Researcher: The target is a transcriptional repressor from the Terrabacteria group, possibly just one domain of it: MIENVENLKEILQAKNIRLSHQRLKVLEYLAHNNTHPSVEEIYSELQKSIPSLSRATIYNTLHMLKEAGLVNVLTIGDSEARYEIIAESHGHFKCTSCENIFDFTLNMKEIESVDLADFEIKERDVYFRGLCPDCLGSDRKNSEK

The starting design is a 66-residue minibinder: QSLVDEKMEANGLKSPYERRKLERIERQLRERGESEEDVAAILALAAIILQAAARRRRRRGGSSSQ

How does it sit on the target?

Modeller: All the structures and binding effects here are computed, not measured. The binder's helix 3 lays L45, I48 and I49 on a hydrophobic surface that includes target V5, L8, L19 and L27, and its arginine-rich end reaches target E84 and D103. Helix 2 lies along target V5, E6, K9 and E10, while binder E34 and D38 form salt bridges with that lysine. From helix 1, binder N11 hydrogen-bonds to target H32.

Researcher: The first round pairs Q28→K in helix 2 with R56→Q in helix 3. Q28 grazes target E6. R56 forms salt bridges with target E84 and D103, hydrogen-bonds to the backbone of I85 and rests on H90. Could the pair give a tighter hold?

Modeller: Yes, a tighter hold is predicted, and this becomes the baseline, the design that subsequent substitutions build on. Q56 gives up the salt bridges but hydrogen-bonds to the target backbone at both I85 and E88. K28 still only grazes target E6, which gains a salt bridge from binder K21. Backbone bonding may suit this spot, but neither substitution can be credited alone.

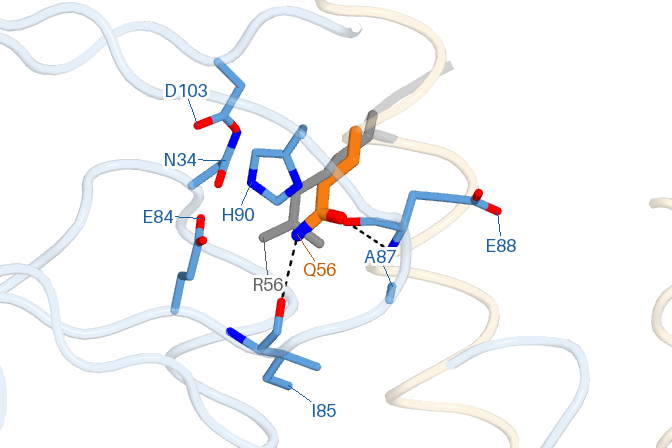
R56→Q, with the old side chain gray, the new one orange and target residues, including E84, I85, E88 and D103, blue. Each close-up shows one of several predicted models, with close polar atoms joined by dashes; the discussion ignores those that don't recur across predictions.

Researcher: Binder D38, in helix 3, has its salt bridge to target K9. Does D38→E increase binding, decrease it or leave it unchanged?

Modeller: Predicted binding increases, and E38 joins the baseline. It keeps the salt bridge and also lies against the lysine, probably because the extra methylene gives it more reach.

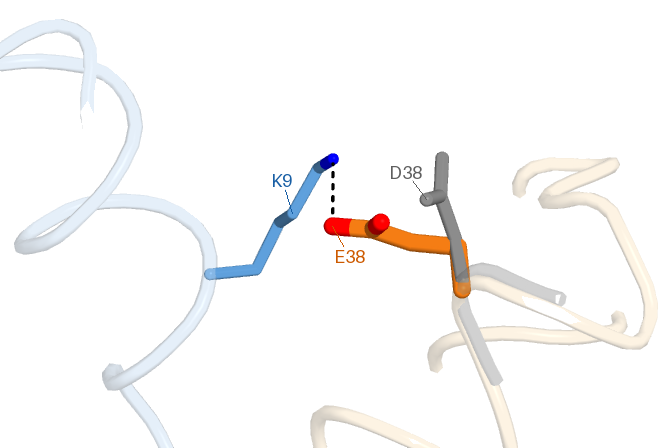
D38→E beside target K9.

Researcher: Further along helix 3, L50 rests on target I2. Does L50→Y tend to improve or spoil binding?

Modeller: It seems to do neither in the predictions, so L50 stays. Tyrosine reaches both target I2 and V5, but binder A53 loses its contact with I2, perhaps an even trade.

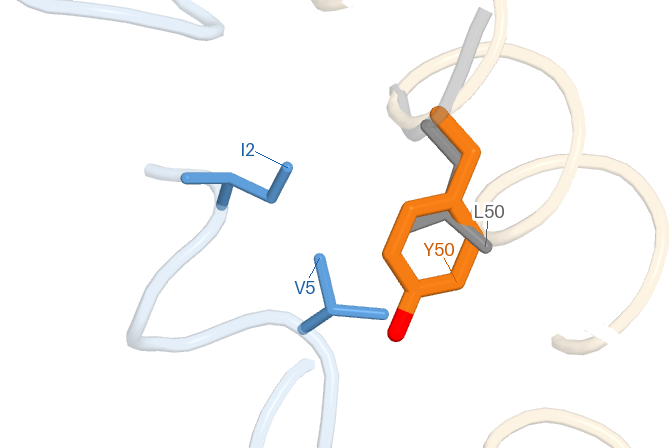
L50→Y with target I2 and V5.

Researcher: L45, in the middle of helix 3, sits against target L8 and L19. Should I expect L45→A to leave binding intact or change it?

Modeller: Expect a change, much for the worse, so L45 is kept. No reliable bound arrangement emerges for the variant. Alanine presumably leaves a hollow among the target's leucines.

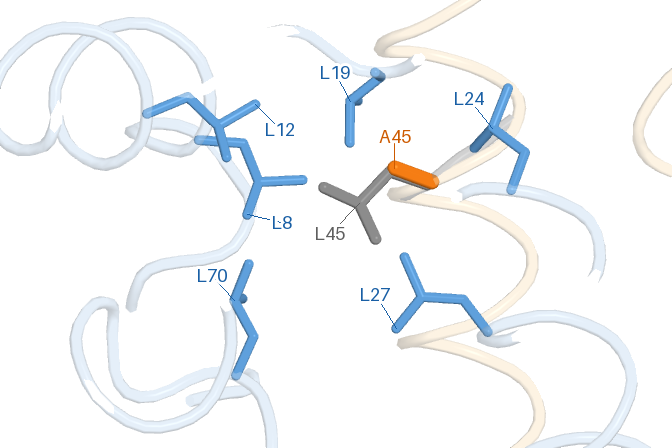
L45→A laid onto the earlier design's pose, among target L8, L12, L19, L24, L27 and L70.

Researcher: R57, late in helix 3, lies against target E88 and forms a salt bridge with it. Is R57→K deleterious?

Modeller: No, it is predicted to be neutral, and the baseline stands. Lysine touches target E88 without the salt bridge, suggesting that this charge pair contributes little.

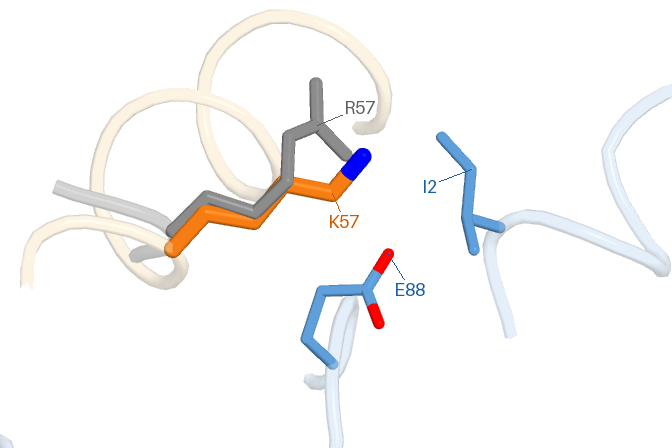
R57→K near target I2 and E88.

Researcher: The next round combines A10→E in helix 1 with I25→F in helix 2. A10 just brushes target H32, and I25 covers target V5 and E6. Is the pair a neutral change?

Modeller: No, it is computed to be highly detrimental, and both are dropped. E10 skims target E28 and H32, and F25 extends to target L8, but binder K21 loses its salt bridge to target E6. The ring may crowd the interface, or the new acid may repel target E28; this round cannot separate the two.

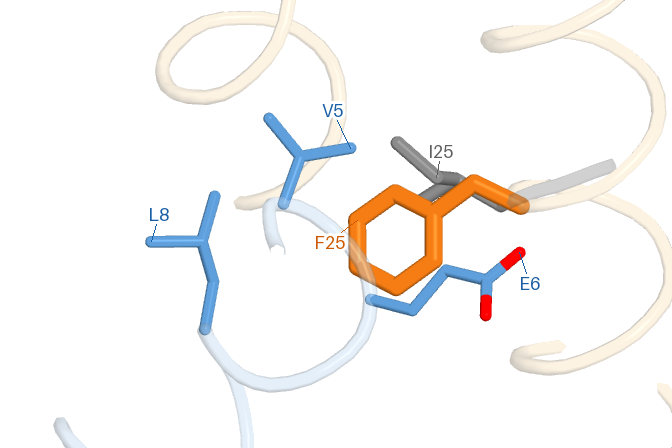
I25→F with target V5, E6 and L8.

Researcher: S64, in the binder's tail, has no lasting contact with the target. Could S64→N tighten the hold?

Modeller: No, the modelled hold stays similar, and S64 remains. Asparagine finds no steady partner either, as seems natural for a position away from the interface.

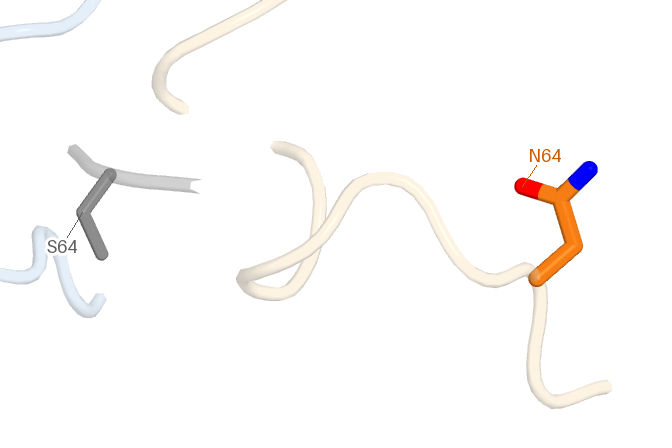
S64→N, with the old binder laid onto the new pose and no target residue close enough to draw.

Researcher: In the baseline, binder K28 makes a salt bridge with target E6, and binder E38 both pairs with and leans on target K9. How would you classify K28→F together with E38→N?

Modeller: Predicted binding is sharply decreased, and neither is kept. The variant cannot be placed on the target with confidence. Removing two charge pairs at once is a plausible cause, though each substitution's share is unknown.

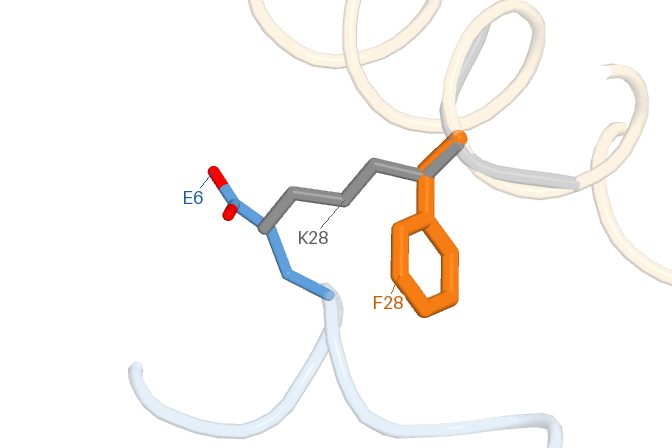
K28→F laid onto the earlier design's pose, beside target E6.

Researcher: In helix 3, R55 touches target H32 and hydrogen-bonds to the target backbone at A31 and H32, while binder R57 pairs with target E88. Do R55→F and R57→S together tend to improve or spoil binding?

Modeller: Neither, by the predictions, so the baseline keeps both arginines. F55 settles against target N34, and S57 makes no stable contact. Either these arginines matter little, or the ring's contact offsets their loss.

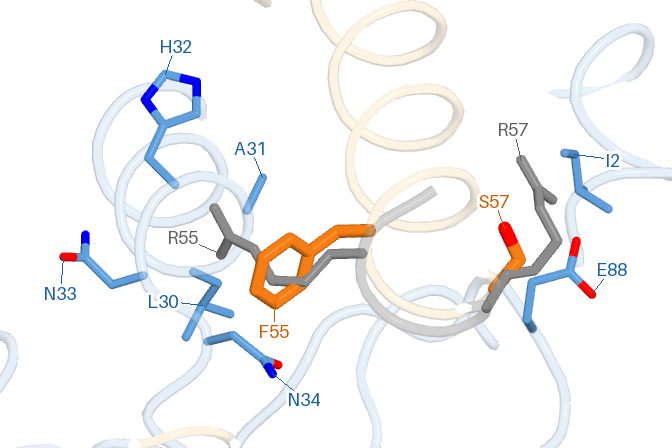
R55→F and R57→S, with target residues including A31, H32, N34 and E88.

Researcher: L29, in helix 2, lies against target K9. Should I expect L29→R to leave binding intact?

Modeller: No, expect it to become far worse; the leucine stays. The prediction yields no dependable bound structure. Leucine can cover the lysine's hydrocarbon stem, whereas arginine probably brings a repelling charge too close.

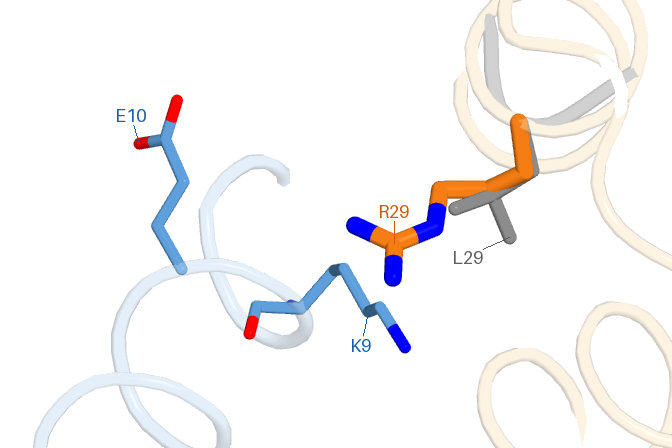
L29→R laid onto the earlier design's pose, near target K9 and E10.

Researcher: R32 in helix 2 only brushes target K9, E10 and Q13 in this baseline, and A46 in helix 3 is as light on target V5 and L8. Is R32→H with A46→G deleterious?

Modeller: No, the pair is modelled as neutral and is not adopted. The binder's new histidine has no persistent partner, and G46 still skims the same target residues. Such marginal contacts probably leave little to lose.

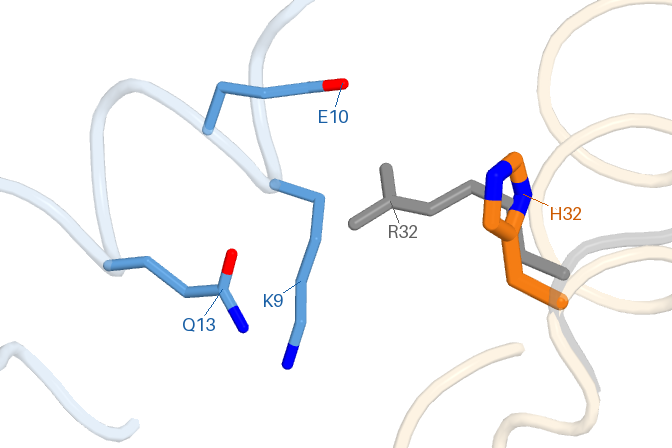
R32→H with target K9, E10 and Q13.

Researcher: R59, near the end of helix 3, rests on target F104 and T105. Is R59→A a neutral change?

Modeller: No, it is predicted to be strongly detrimental, so R59 is retained. There is no trustworthy pose to inspect. The long, positive side chain may anchor this end of the helix near target D103, its salt-bridge partner in the starting design.

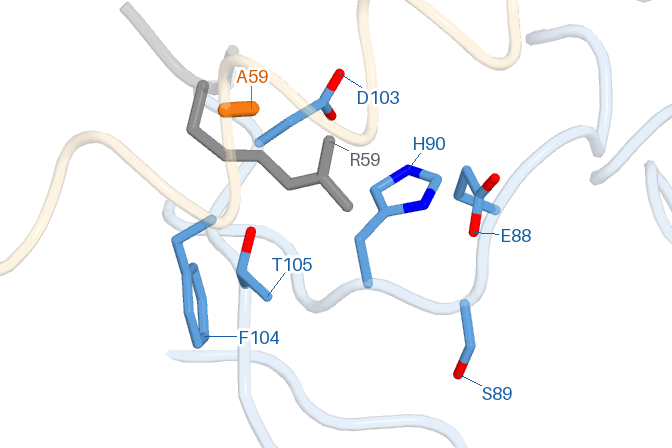
R59→A laid onto the earlier design's pose, with target residues including D103, F104 and T105.

Researcher: Back to binder L45, against target L8 and L19. Could L45→I give a tighter hold?

Modeller: No, the computed hold is much looser, and leucine stays. Isoleucine touches target L8, L19, L24 and L27, while binder A41 loses target L19. Those contacts hardly explain so large a drop. Branching next to the backbone may fit the pocket or the helix poorly.

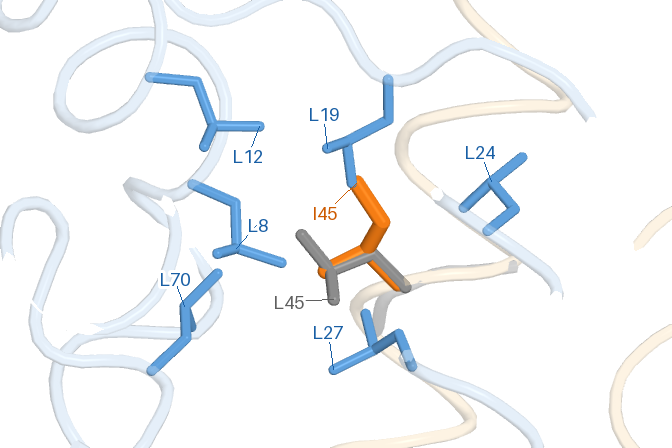
L45→I among target L8, L12, L19, L24, L27 and L70.

Researcher: Q51, in helix 3, makes only glancing contact with target A31 and H32. Classify the effect of Q51→M on binding.

Modeller: Greatly decreased in the prediction, so it is discarded. Methionine presses on target A31, but binder I48 loses that residue, and binder N11 loses its hydrogen bond to target H32. A nonpolar tip here may unsettle its neighbours.

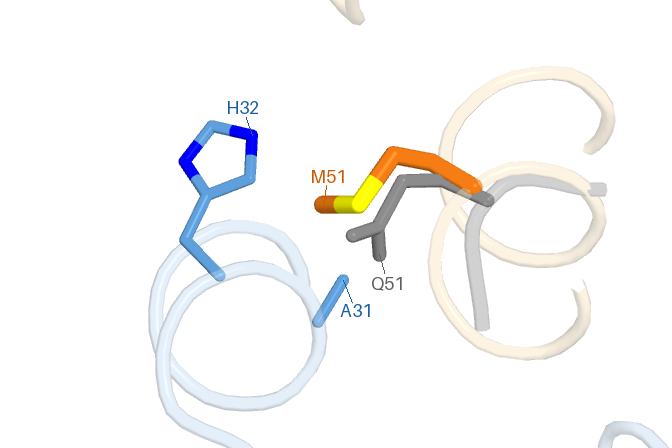
Q51→M beside target A31 and H32.

Researcher: In helix 1, N11 makes that hydrogen bond to target H32. Does N11→S tend to improve or spoil binding?

Modeller: It seems to do neither as modelled, and the baseline is unchanged. Serine has no steady contact, probably being too short, so that bond alone appears dispensable.

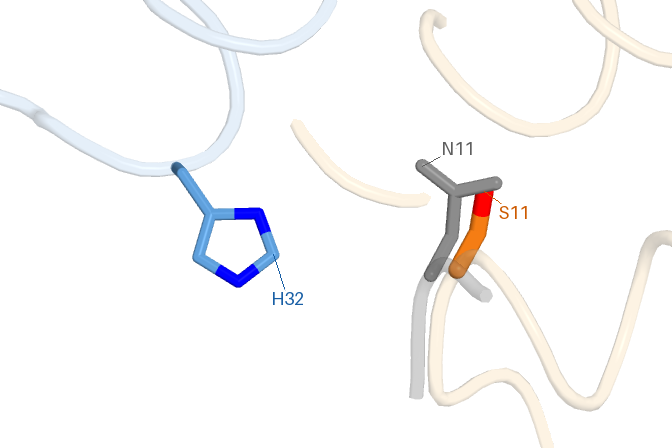
N11→S near target H32.

Researcher: Starting again from binder N11 and its bond to target H32, should I expect N11→Q to leave binding intact or change it?

Modeller: Expect a change for the better; Q11 enters the baseline. It hydrogen-bonds to both target E28 and H32, and its extra length likely lets the amide span them. Binder I49 and A53 also pick up target A87.

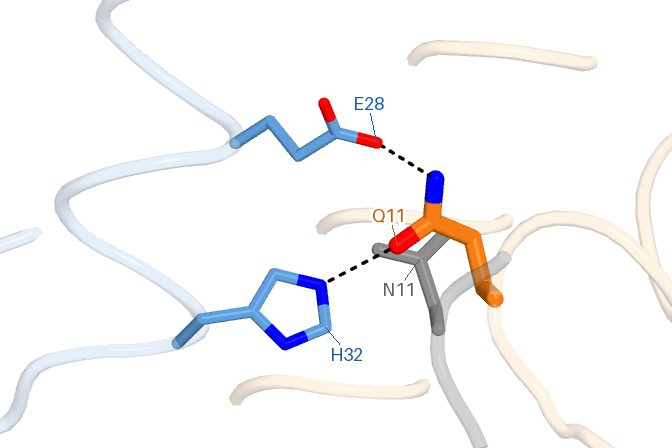
N11→Q with target E28 and H32.

Researcher: Binder L29 leans on target K9, and binder E38 forms a salt bridge with it. Is L29→W with E38→D deleterious?

Modeller: Yes, severely so in the prediction, and neither is carried forward. W29 touches target K9 and E10, but D38 scarcely reaches the lysine. The binder shifts, and its I49 loses target M1, L8 and A87. A bulky ring and a shorter acid could both contribute.

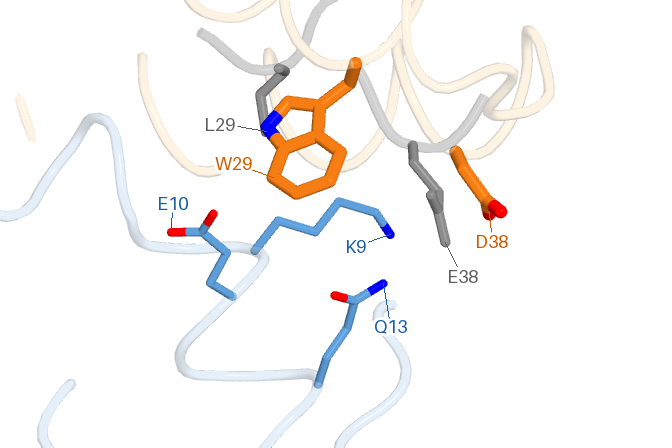
L29→W and E38→D around target K9, E10 and Q13.

Researcher: Binder Q51 now rests against target H32. Is Q51→K a neutral change?

Modeller: No, it is predicted to be beneficial, and K51 joins the baseline. It lies across target A31 and H32, although binder I49 and A53 release target A87. Given methionine's result on an earlier baseline, the site may prefer a hydrocarbon stem that ends in a polar or charged group.

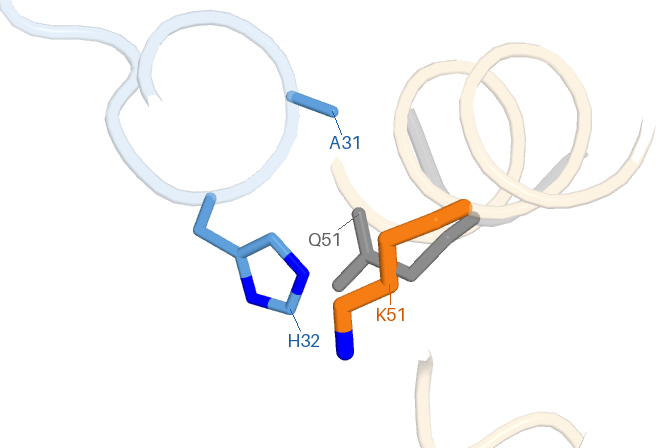
Q51→K beside target A31 and H32.

Researcher: Binder L29 still sits on target K9, and S63 in the binder's tail has no regular contact. Could L29→Y with S63→P tighten the hold?

Modeller: No, the predicted hold stays similar, so neither is adopted. Y29 lies on target K9 and E10 and hydrogen-bonds to E10 and the backbone of E6 and K9. Binder P63 meets target F102. The contacts do not explain the lack of gain, but this ring appears tolerable, at least in this pairing.

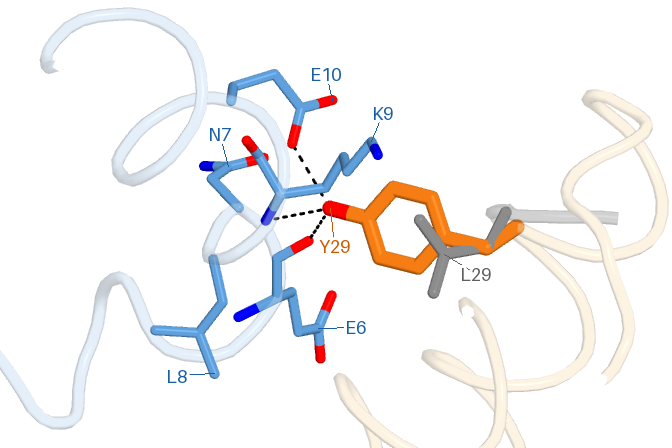
L29→Y with target E6, N7, L8, K9 and E10.

Researcher: Which design is best overall?

Modeller: The one carrying N11→Q, Q28→K, D38→E, Q51→K and R56→Q. It is predicted to bind far better than the start, with a confidently modelled interface: QSLVDEKMEAQGLKSPYERRKLERIERKLRERGESEEEVAAILALAAIILKAAARQRRRRGGSSSQ

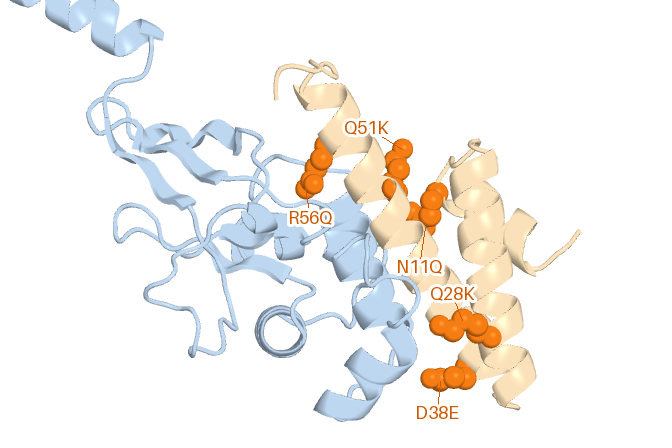
The whole final complex, with the target pale blue, the binder pale orange and the side chains that differ from the start as orange spheres.

Researcher: What does this target want from a binder?

Modeller: The predictions favor a hydrophobic helix face, binder L45, I48 and I49, over target V5, L8, L19 and L27. Shape seems to matter at binder position 45, where leucine fares far better than alanine or isoleucine.

Around that core, they favor polar side chains with enough reach: glutamate at binder position 38 for target K9, glutamine at 11 for target E28 and H32, lysine at 51 over target A31 and H32, and arginine at 59 near target D103. Binder K28 by target E6 and binder Q56 along the target backbone are supported only as a pair. Binder positions 32, 46, 50, 55, 57, 63 and 64 tolerate the substitutions tried, without gain.

The predictions argue against arginine at binder position 29 beside target K9, methionine at 51 and alanine at 59. Phenylalanine at 25 or 28 and tryptophan at 29 also call for caution, though each appears only alongside another substitution. Extra contacts alone do not ensure better predicted binding; a new side chain apparently has to fit without disturbing the main ones already there.